Designing a minibinder against a bacterial nucleoside triphosphate pyrophosphatase

Target, a bacterial nucleoside triphosphate pyrophosphatase: MSLIQRNVVLASGSPYRKRLLEEAGVAFRVVVSHVDEDLHPHDEPHAYVRSLASRKAMAVVPSCPDALVIAADTICTWRGRIINKPADEADARRMIAEACDARLQRVITGVCVVDSRDMTTLSFAECSIVEMRPASAEQIDAYVRSGEPMGKCGALAIESSGSFVARYEGSYANIMGLPVERLLPVLLKLDA

Starting binder: DDDDDEIEELKKRLRRLISIYRRIYREYKRRKRNGDDDDADDLKKLLKKIRKLIIKIIKRILRR

Predicted starting complex, target first:
Amino acid sequence: MSLIQRNVVLASGSPYRKRLLEEAGVAFRVVVSHVDEDLHPHDEPHAYVRSLASRKAMAVVPSCPDALVIAADTICTWRGRIINKPADEADARRMIAEACDARLQRVITGVCVVDSRDMTTLSFAECSIVEMRPASAEQIDAYVRSGEPMGKCGALAIESSGSFVARYEGSYANIMGLPVERLLPVLLKLDA
Amino acid sequence: DDDDDEIEELKKRLRRLISIYRRIYREYKRRKRNGDDDDADDLKKLLKKIRKLIIKIIKRILRR
Repeated sequence: MSLIQRNVVLASGSPYRKRLLEEAGVAFRVVVSHVDEDLHPHDEPHAYVRSLASRKAMAVVPSCPDALVIAADTICTWRGRIINKPADEADARRMIAEACDARLQRVITGVCVVDSRDMTTLSFAECSIVEMRPASAEQIDAYVRSGEPMGKCGALAIESSGSFVARYEGSYANIMGLPVERLLPVLLKLDA
Repeated sequence: DDDDDEIEELKKRLRRLISIYRRIYREYKRRKRNGDDDDADDLKKLLKKIRKLIIKIIKRILRR
């Protein structure tokens, strides 16, 4: 017996999001979205991630005529600024050093669920706070050489960067990219 | 054998459901503390559904 009876589509290729939804006991399939993400985010991080999540979900809806379509977008911020993914290893070193110096990051994930049958849409944004430890240049270099920073906003994967993280507040699943604790009630409402 | 494989799959699913139950329960408590009663009610409904699934799986394991 499955927790959610409707067909569920995850509009994300993220292995972390896939794992989180699997661990939540939801059966689903993946349809990768092709959304232009070259927007220039300046303000209002919550609105930005919800907008991107909505665009990703809507891009998949035409392919999925009878499904609950889930999309998400995750950013890191500190000092009120959205932190991009690293362009190369040097950029990753700089980002990690800045994160450790800033001490606090906010990880914000926007989630959008579209019922493709009637276009009912529910969205939200979830924020978690991550407190960083000081780190030596050697620690940062070793982490960058591991390849873990690439493809991640703020250049840190929470699972592999425990020595850089003092503590966190809020949802760990949100930091990983999909706040299943808030997502599951939304799915349940639409499953009726 | 086939019966042993089914029991192991049920145990794996049971561990996953218990894990998500604990995670949802922590969020429920947080919402109650913050006065978010509508959100908390939604989580309470979810906890009831997960608990029913856990009981169903335990019963299937014990019939063996």

Every structure and every effect on binding described here was computed, not measured.

If tested, the first design, Arg31Gln/Leu53Ser, was expected to come out far behind the starting binder, which served as the template. In the binder's first helix, Arg31 had formed a salt bridge with target Glu126, while Leu53 in the second helix rested against target Leu3. The mutations removed both a charge and a hydrophobic side chain, and no reliable complex emerged.

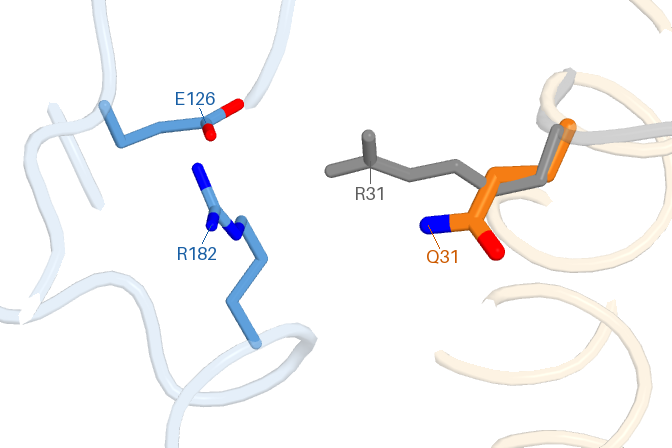
Arg31Gln laid onto the template's pose near target Glu126 and Arg182, with the old side chain gray, the new one orange and target residues blue. Dashes in these pictures mark polar contacts in a single prediction; the discussion ignores those that don't recur across predictions.

With Arg13Phe, predicted binding improved greatly. Arg13, in the first helix, had made a hydrogen bond to the backbone of target Met1, whereas phenylalanine lay against target Met1, Ser2 and Gly25. Covering these loop residues with a flat ring probably outweighed losing that bond and another from binder Lys49 to the target Leu3 backbone. This design became the template.

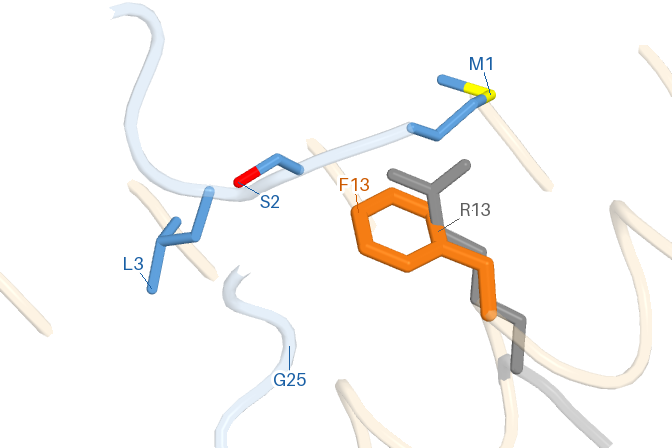
Arg13Phe with target Met1, Ser2, Leu3 and Gly25.

Carrying Arg31Leu, the binder was predicted to attach far less firmly. No convincing pose remained. Despite lying against the like-charged target Arg182, binder Arg31 seemed to matter here, perhaps because leucine could not replace its salt bridge to target Glu126.

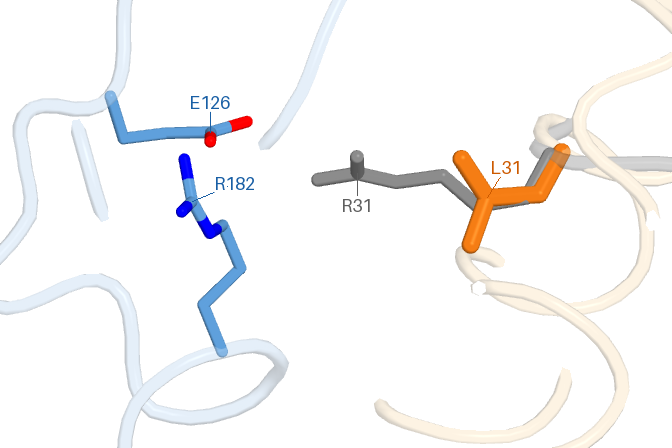
Arg31Leu laid onto the template's pose near target Glu126 and Arg182.

Upon Phe13Gln, the modelled complex formed less readily. Glutamine only grazed target Met1, and a new contact between that residue and binder Leu53 did not compensate. A flexible polar side chain apparently covered the loops less well than a ring.

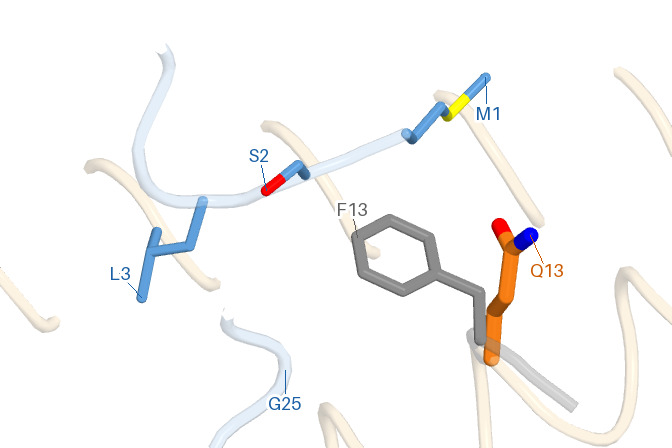
Phe13Gln with target Met1, Ser2, Leu3 and Gly25.

Computationally, Arg31Phe/Ile50Glu bound very unfavorably compared with the template. Phenylalanine could not pair with target Glu126, and glutamate put a charge in the second helix where Ile50 had touched the hydrophobic target Leu3. Either could explain why the binder found no settled position.

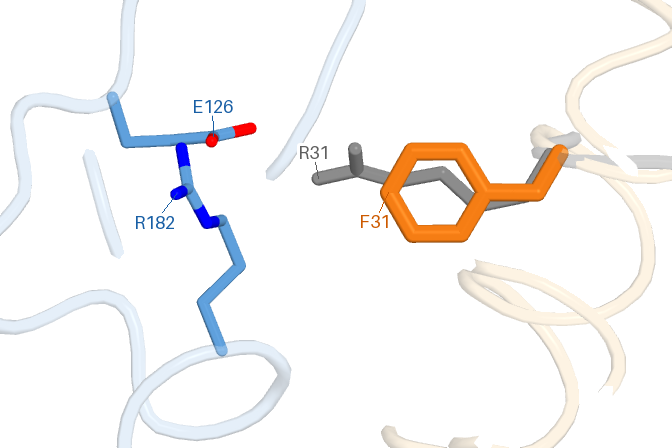
Arg31Phe laid onto the template's pose near target Glu126 and Arg182.

For Arg23Val/Asp42Met/Leu43Lys, predicted affinity fell sharply. Binder Arg23 and Asp42, one on each helix, had formed salt bridges with target Glu181 and Lys189, respectively, while binder Leu43 brushed target Glu181 and Pro185. Both charge pairs were removed at once, so the lack of a dependable pose could not be traced to one mutation.

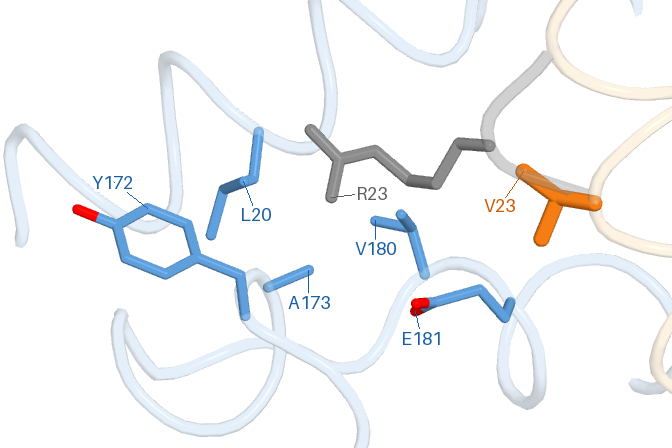
Arg23Val with target Leu20, Tyr172, Ala173, Val180 and Glu181.

Ile20Ala/Lys49Arg was expected to finish ahead of the template. In the first helix, alanine kept isoleucine's contact with target Ala24 but no longer reached target Leu184. In the second, arginine lay along target Leu3 and Leu188 as lysine had, and its longer reach added a salt bridge to target Asp191. Binder Arg23 also paired with target Glu23. The new bridges may have helped, though neither mutation was tried alone. Both passed into the new template.

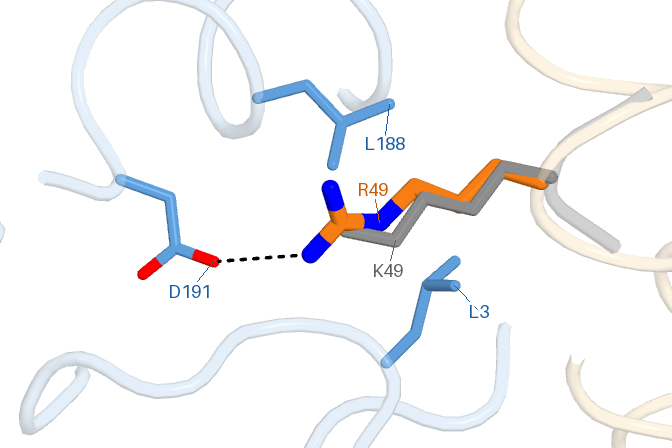
Lys49Arg with target Leu3, Leu188 and Asp191.

With Arg30Lys, computed binding weakened greatly. Arg30, in the first helix, had bridged to target Glu126 and touched target Gly170; lysine instead hydrogen-bonded to the Gly170 backbone. Binder Arg23 also lost contact with target Ala173. In this template, keeping the positive charge was apparently not enough without arginine's reach and shape.

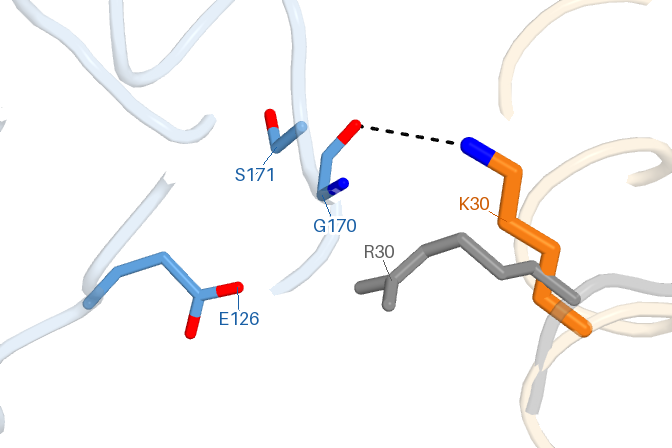
Arg30Lys with target Glu126, Gly170 and Ser171.

Carrying Phe13Ile/Arg30Leu, the binder was predicted to hold the target much less firmly. It had no credible pose. The ring over the target's loops and Arg30's bridge to target Glu126 were removed together, and branched hydrophobic side chains could presumably imitate neither.

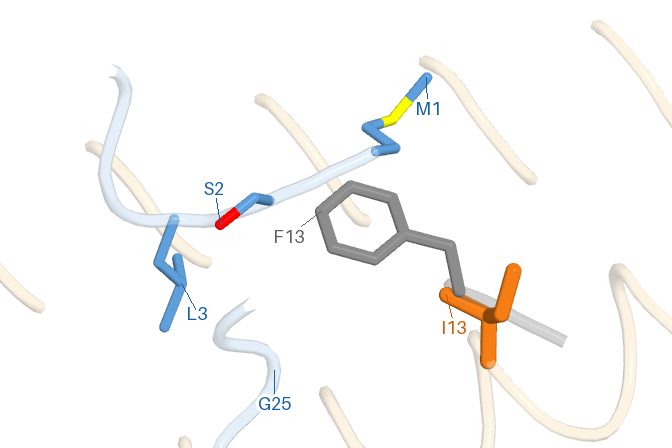
Phe13Ile with target Met1, Ser2, Leu3 and Gly25.

Upon Phe13Tyr/Arg30Tyr/Leu53Tyr, the modelled complex formed far less readily. Binder Tyr13 kept the ring's contacts and added hydrogen bonds to the backbones of target Leu3 and Gly25, while binder Tyr53 stayed on Leu3 and bonded to target Gln5. However, binder Tyr30 found no lasting partner, and binder Ile24 left target Leu184. These losses may have outweighed the added bonds.

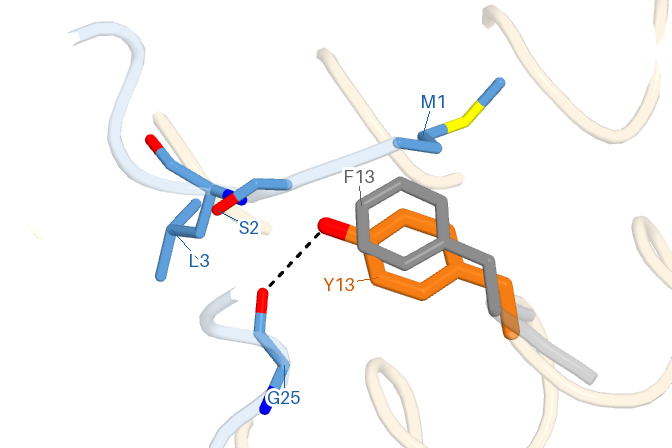
Phe13Tyr with target Met1, Ser2, Leu3 and Gly25.

Computationally, Leu46Lys bound much less favorably than the template. Leu46, in the second helix, had sat on target Leu184, Pro185 and Leu188. Burying a charge against this hydrophobic patch would be costly, which probably explained the absence of a reliable complex.

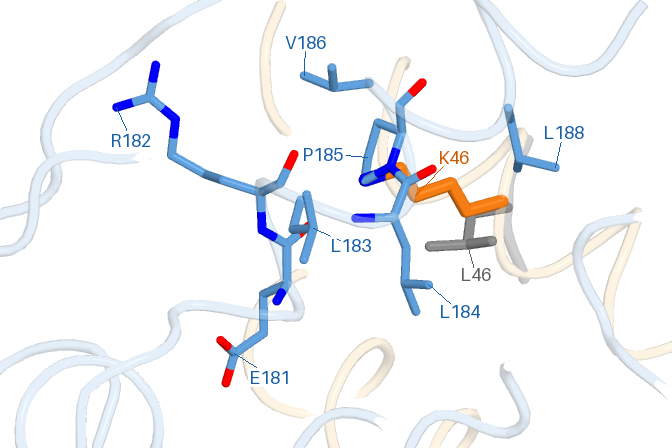
Leu46Lys laid onto the template's pose beside target residues including Leu184, Pro185 and Leu188.

For Ala20Lys, predicted affinity dropped steeply. Binder Ala20 had fitted against target Ala24, and with lysine no clear pose was found. Since isoleucine had been accommodated earlier, lysine's charge or length was a likelier obstacle than simply being larger than alanine.

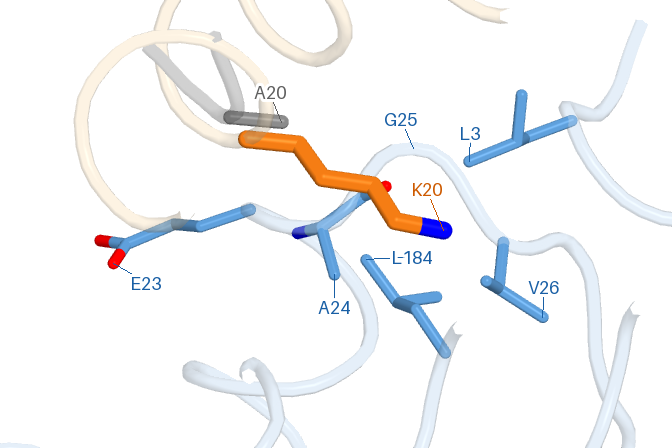
Ala20Lys laid onto the template's pose near target Leu3, Glu23, Ala24, Gly25, Val26 and Leu184.

In a test, Phe13Val/Arg30Asn/Arg31Tyr was expected to trail the template by a wide margin. It gave up the ring over the target's loops and both arginines paired with target Glu126. No trustworthy pose remained to show which loss mattered most.

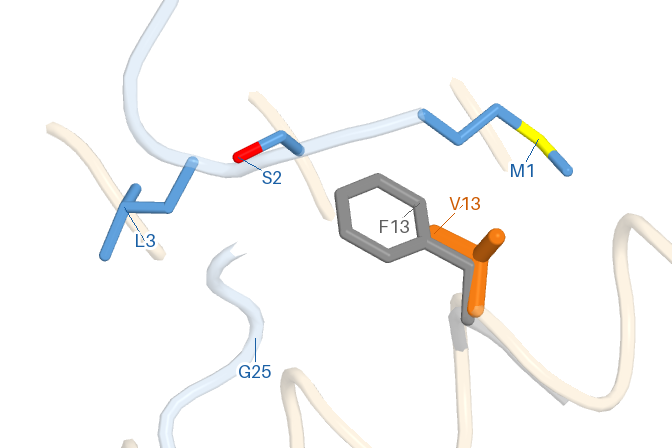
Phe13Val laid onto the template's pose near target Met1, Ser2, Leu3 and Gly25.

With Leu46Val, predicted binding improved. Valine kept the contacts with target Leu184, Pro185 and Leu188, while binder Asp42 came to rest on Pro185 and binder Arg23 left target Ala173. A shorter side chain that was still hydrophobic may have let the second helix sit closer. This design became the template.

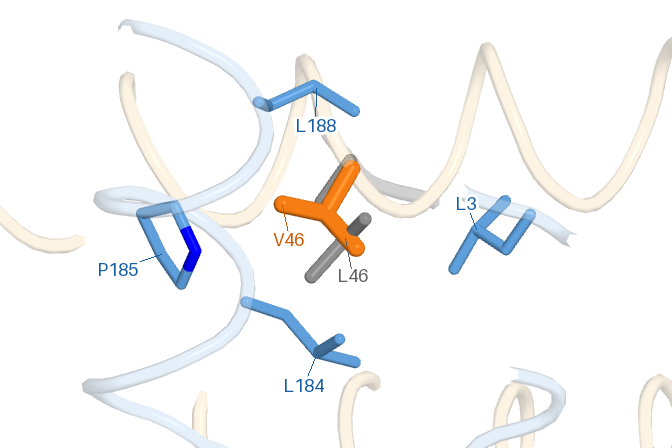
Leu46Val with target Leu3, Leu184, Pro185 and Leu188.

Carrying Phe13Ile/Glu27Gln, the binder was predicted to grip far less firmly. In the first helix, Gln27 stayed against target Glu181 and removed a like-charge approach to target Glu126, but Ile13 made no consistent contact. Binder Leu53, Lys56 and Ile57 met target Met1 instead. Loss of the ring was the likelier cause, although the mutations were not separated.

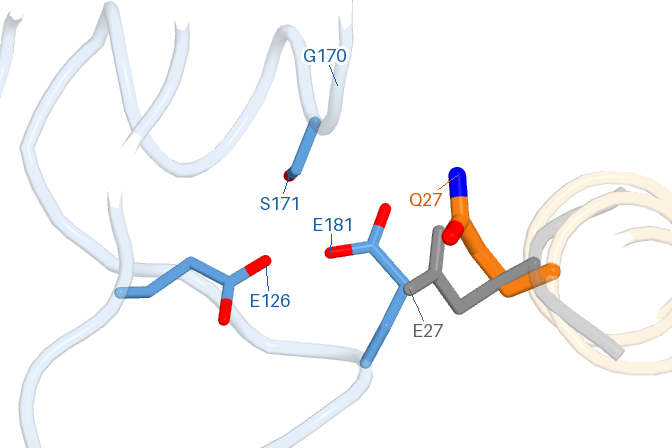
Glu27Gln with target Glu126, Gly170, Ser171 and Glu181.

Upon Phe13Asn/Ile24Thr/Glu27Arg, the computed complex formed much less readily. Its arrangement was uncertain. Arginine at binder position 27 might have suited the nearby target glutamates, but the design also removed the ring at 13 and put a smaller, polar residue where binder Ile24 had covered target Glu181 and Leu184.

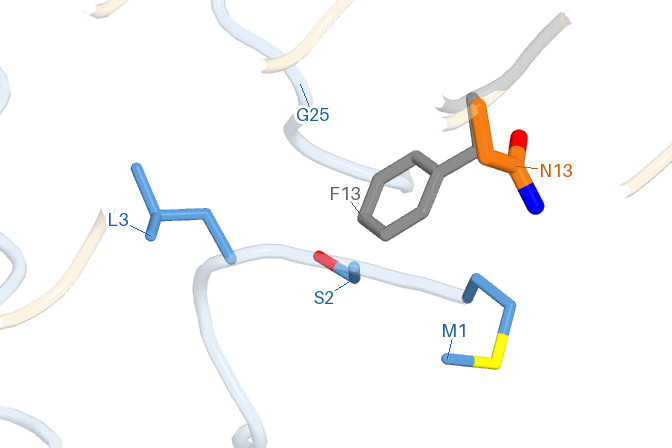
Phe13Asn laid onto the template's pose near target Met1, Ser2, Leu3 and Gly25.

Computationally, Leu43Val bound unfavorably compared with the template. Leucine, in the second helix, had only skimmed target Glu181 and Pro185, and valine skimmed Pro185 alone. That small difference explained little, but binder Arg30 and Arg31 both lost their bridges to target Glu126, suggesting a wider shift.

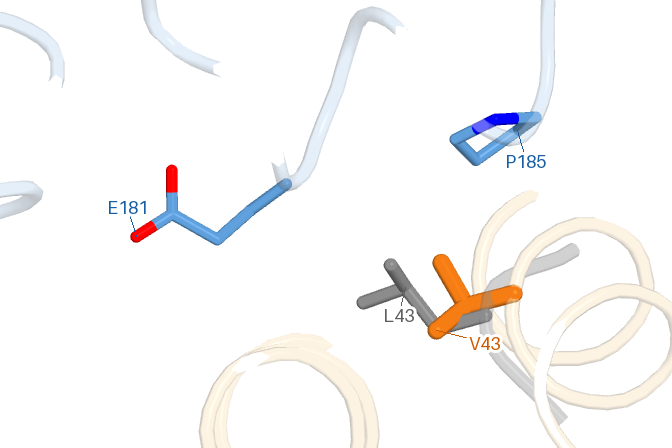
Leu43Val with target Glu181 and Pro185.

For Phe13Tyr/Arg23Phe/Arg30Lys, predicted affinity rose. Binder Tyr13 lay on target Gly25 and hydrogen-bonded to the backbones of target Leu3 and Gly25. Binder Phe23 traded a salt bridge with target Glu181 for packing against Val180 and Glu181, and binder Arg16 gained contacts with target Glu22 and Glu23. Binder Lys30 had no steady partner, and Arg31 also let go of target Glu126. Because Arg30Lys alone had been harmful and Tyr13 had appeared in a weaker design, the gain probably depended on the combination, with new contacts reducing reliance on Glu126. All three mutations were kept.

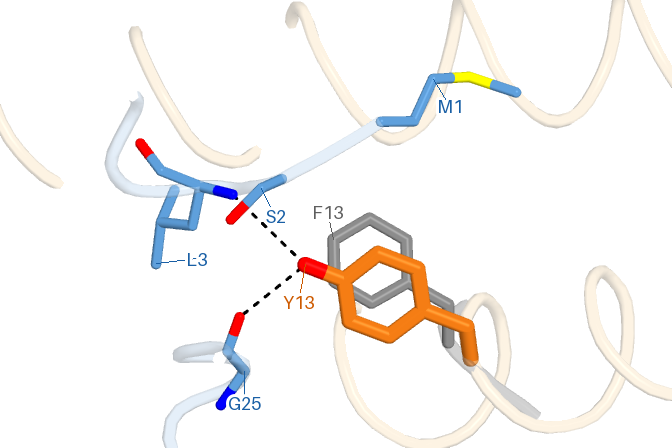
Phe13Tyr with target Met1, Ser2, Leu3 and Gly25.

This was the best design overall, with a confidently modelled interface and far stronger predicted binding than the start. It carried Arg13Tyr/Ile20Ala/Arg23Phe/Arg30Lys/Leu46Val/Lys49Arg.

Final binder: DDDDDEIEELKKYLRRLISAYRFIYREYKKRKRNGDDDDADDLKKVLKRIRKLIIKIIKRILRR

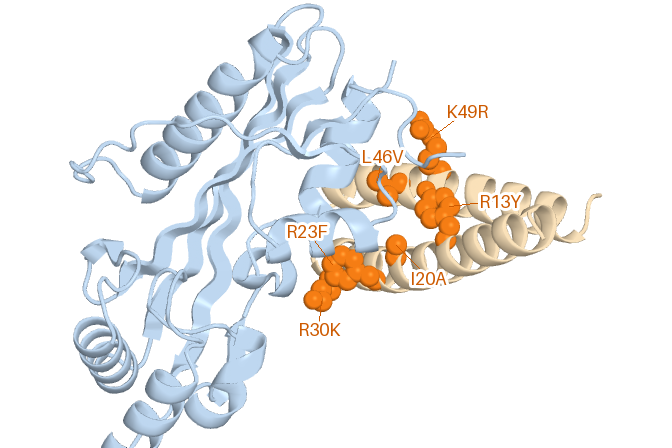
The final complex, with the target pale blue, the binder pale orange and side chains differing from the start as orange spheres.

The predictions favored an aromatic ring at binder position 13, over the target loops around Leu3 and Gly25, with tyrosine adding backbone hydrogen bonds. They favored compact hydrophobic residues along the target's helices: alanine at binder position 20 against Ala24, isoleucine at 24 against Leu184, and valine at 46 against Leu184, Pro185 and Leu188. Binder Ile50 and Leu53 covered target Leu3, and leucine was preferred to valine at binder position 43. Phe23 against target Val180 and Arg49 paired with target Asp191 were favored only as parts of combinations, while binder Asp42 retained its bridge to target Lys189.

The predictions argued against lysine at binder positions 20 and 46 and against giving up the ring at 13. They also discouraged replacing binder Arg30 or Arg31 on its own, since the bridges to target Glu126 appeared dispensable only when other contacts took their place.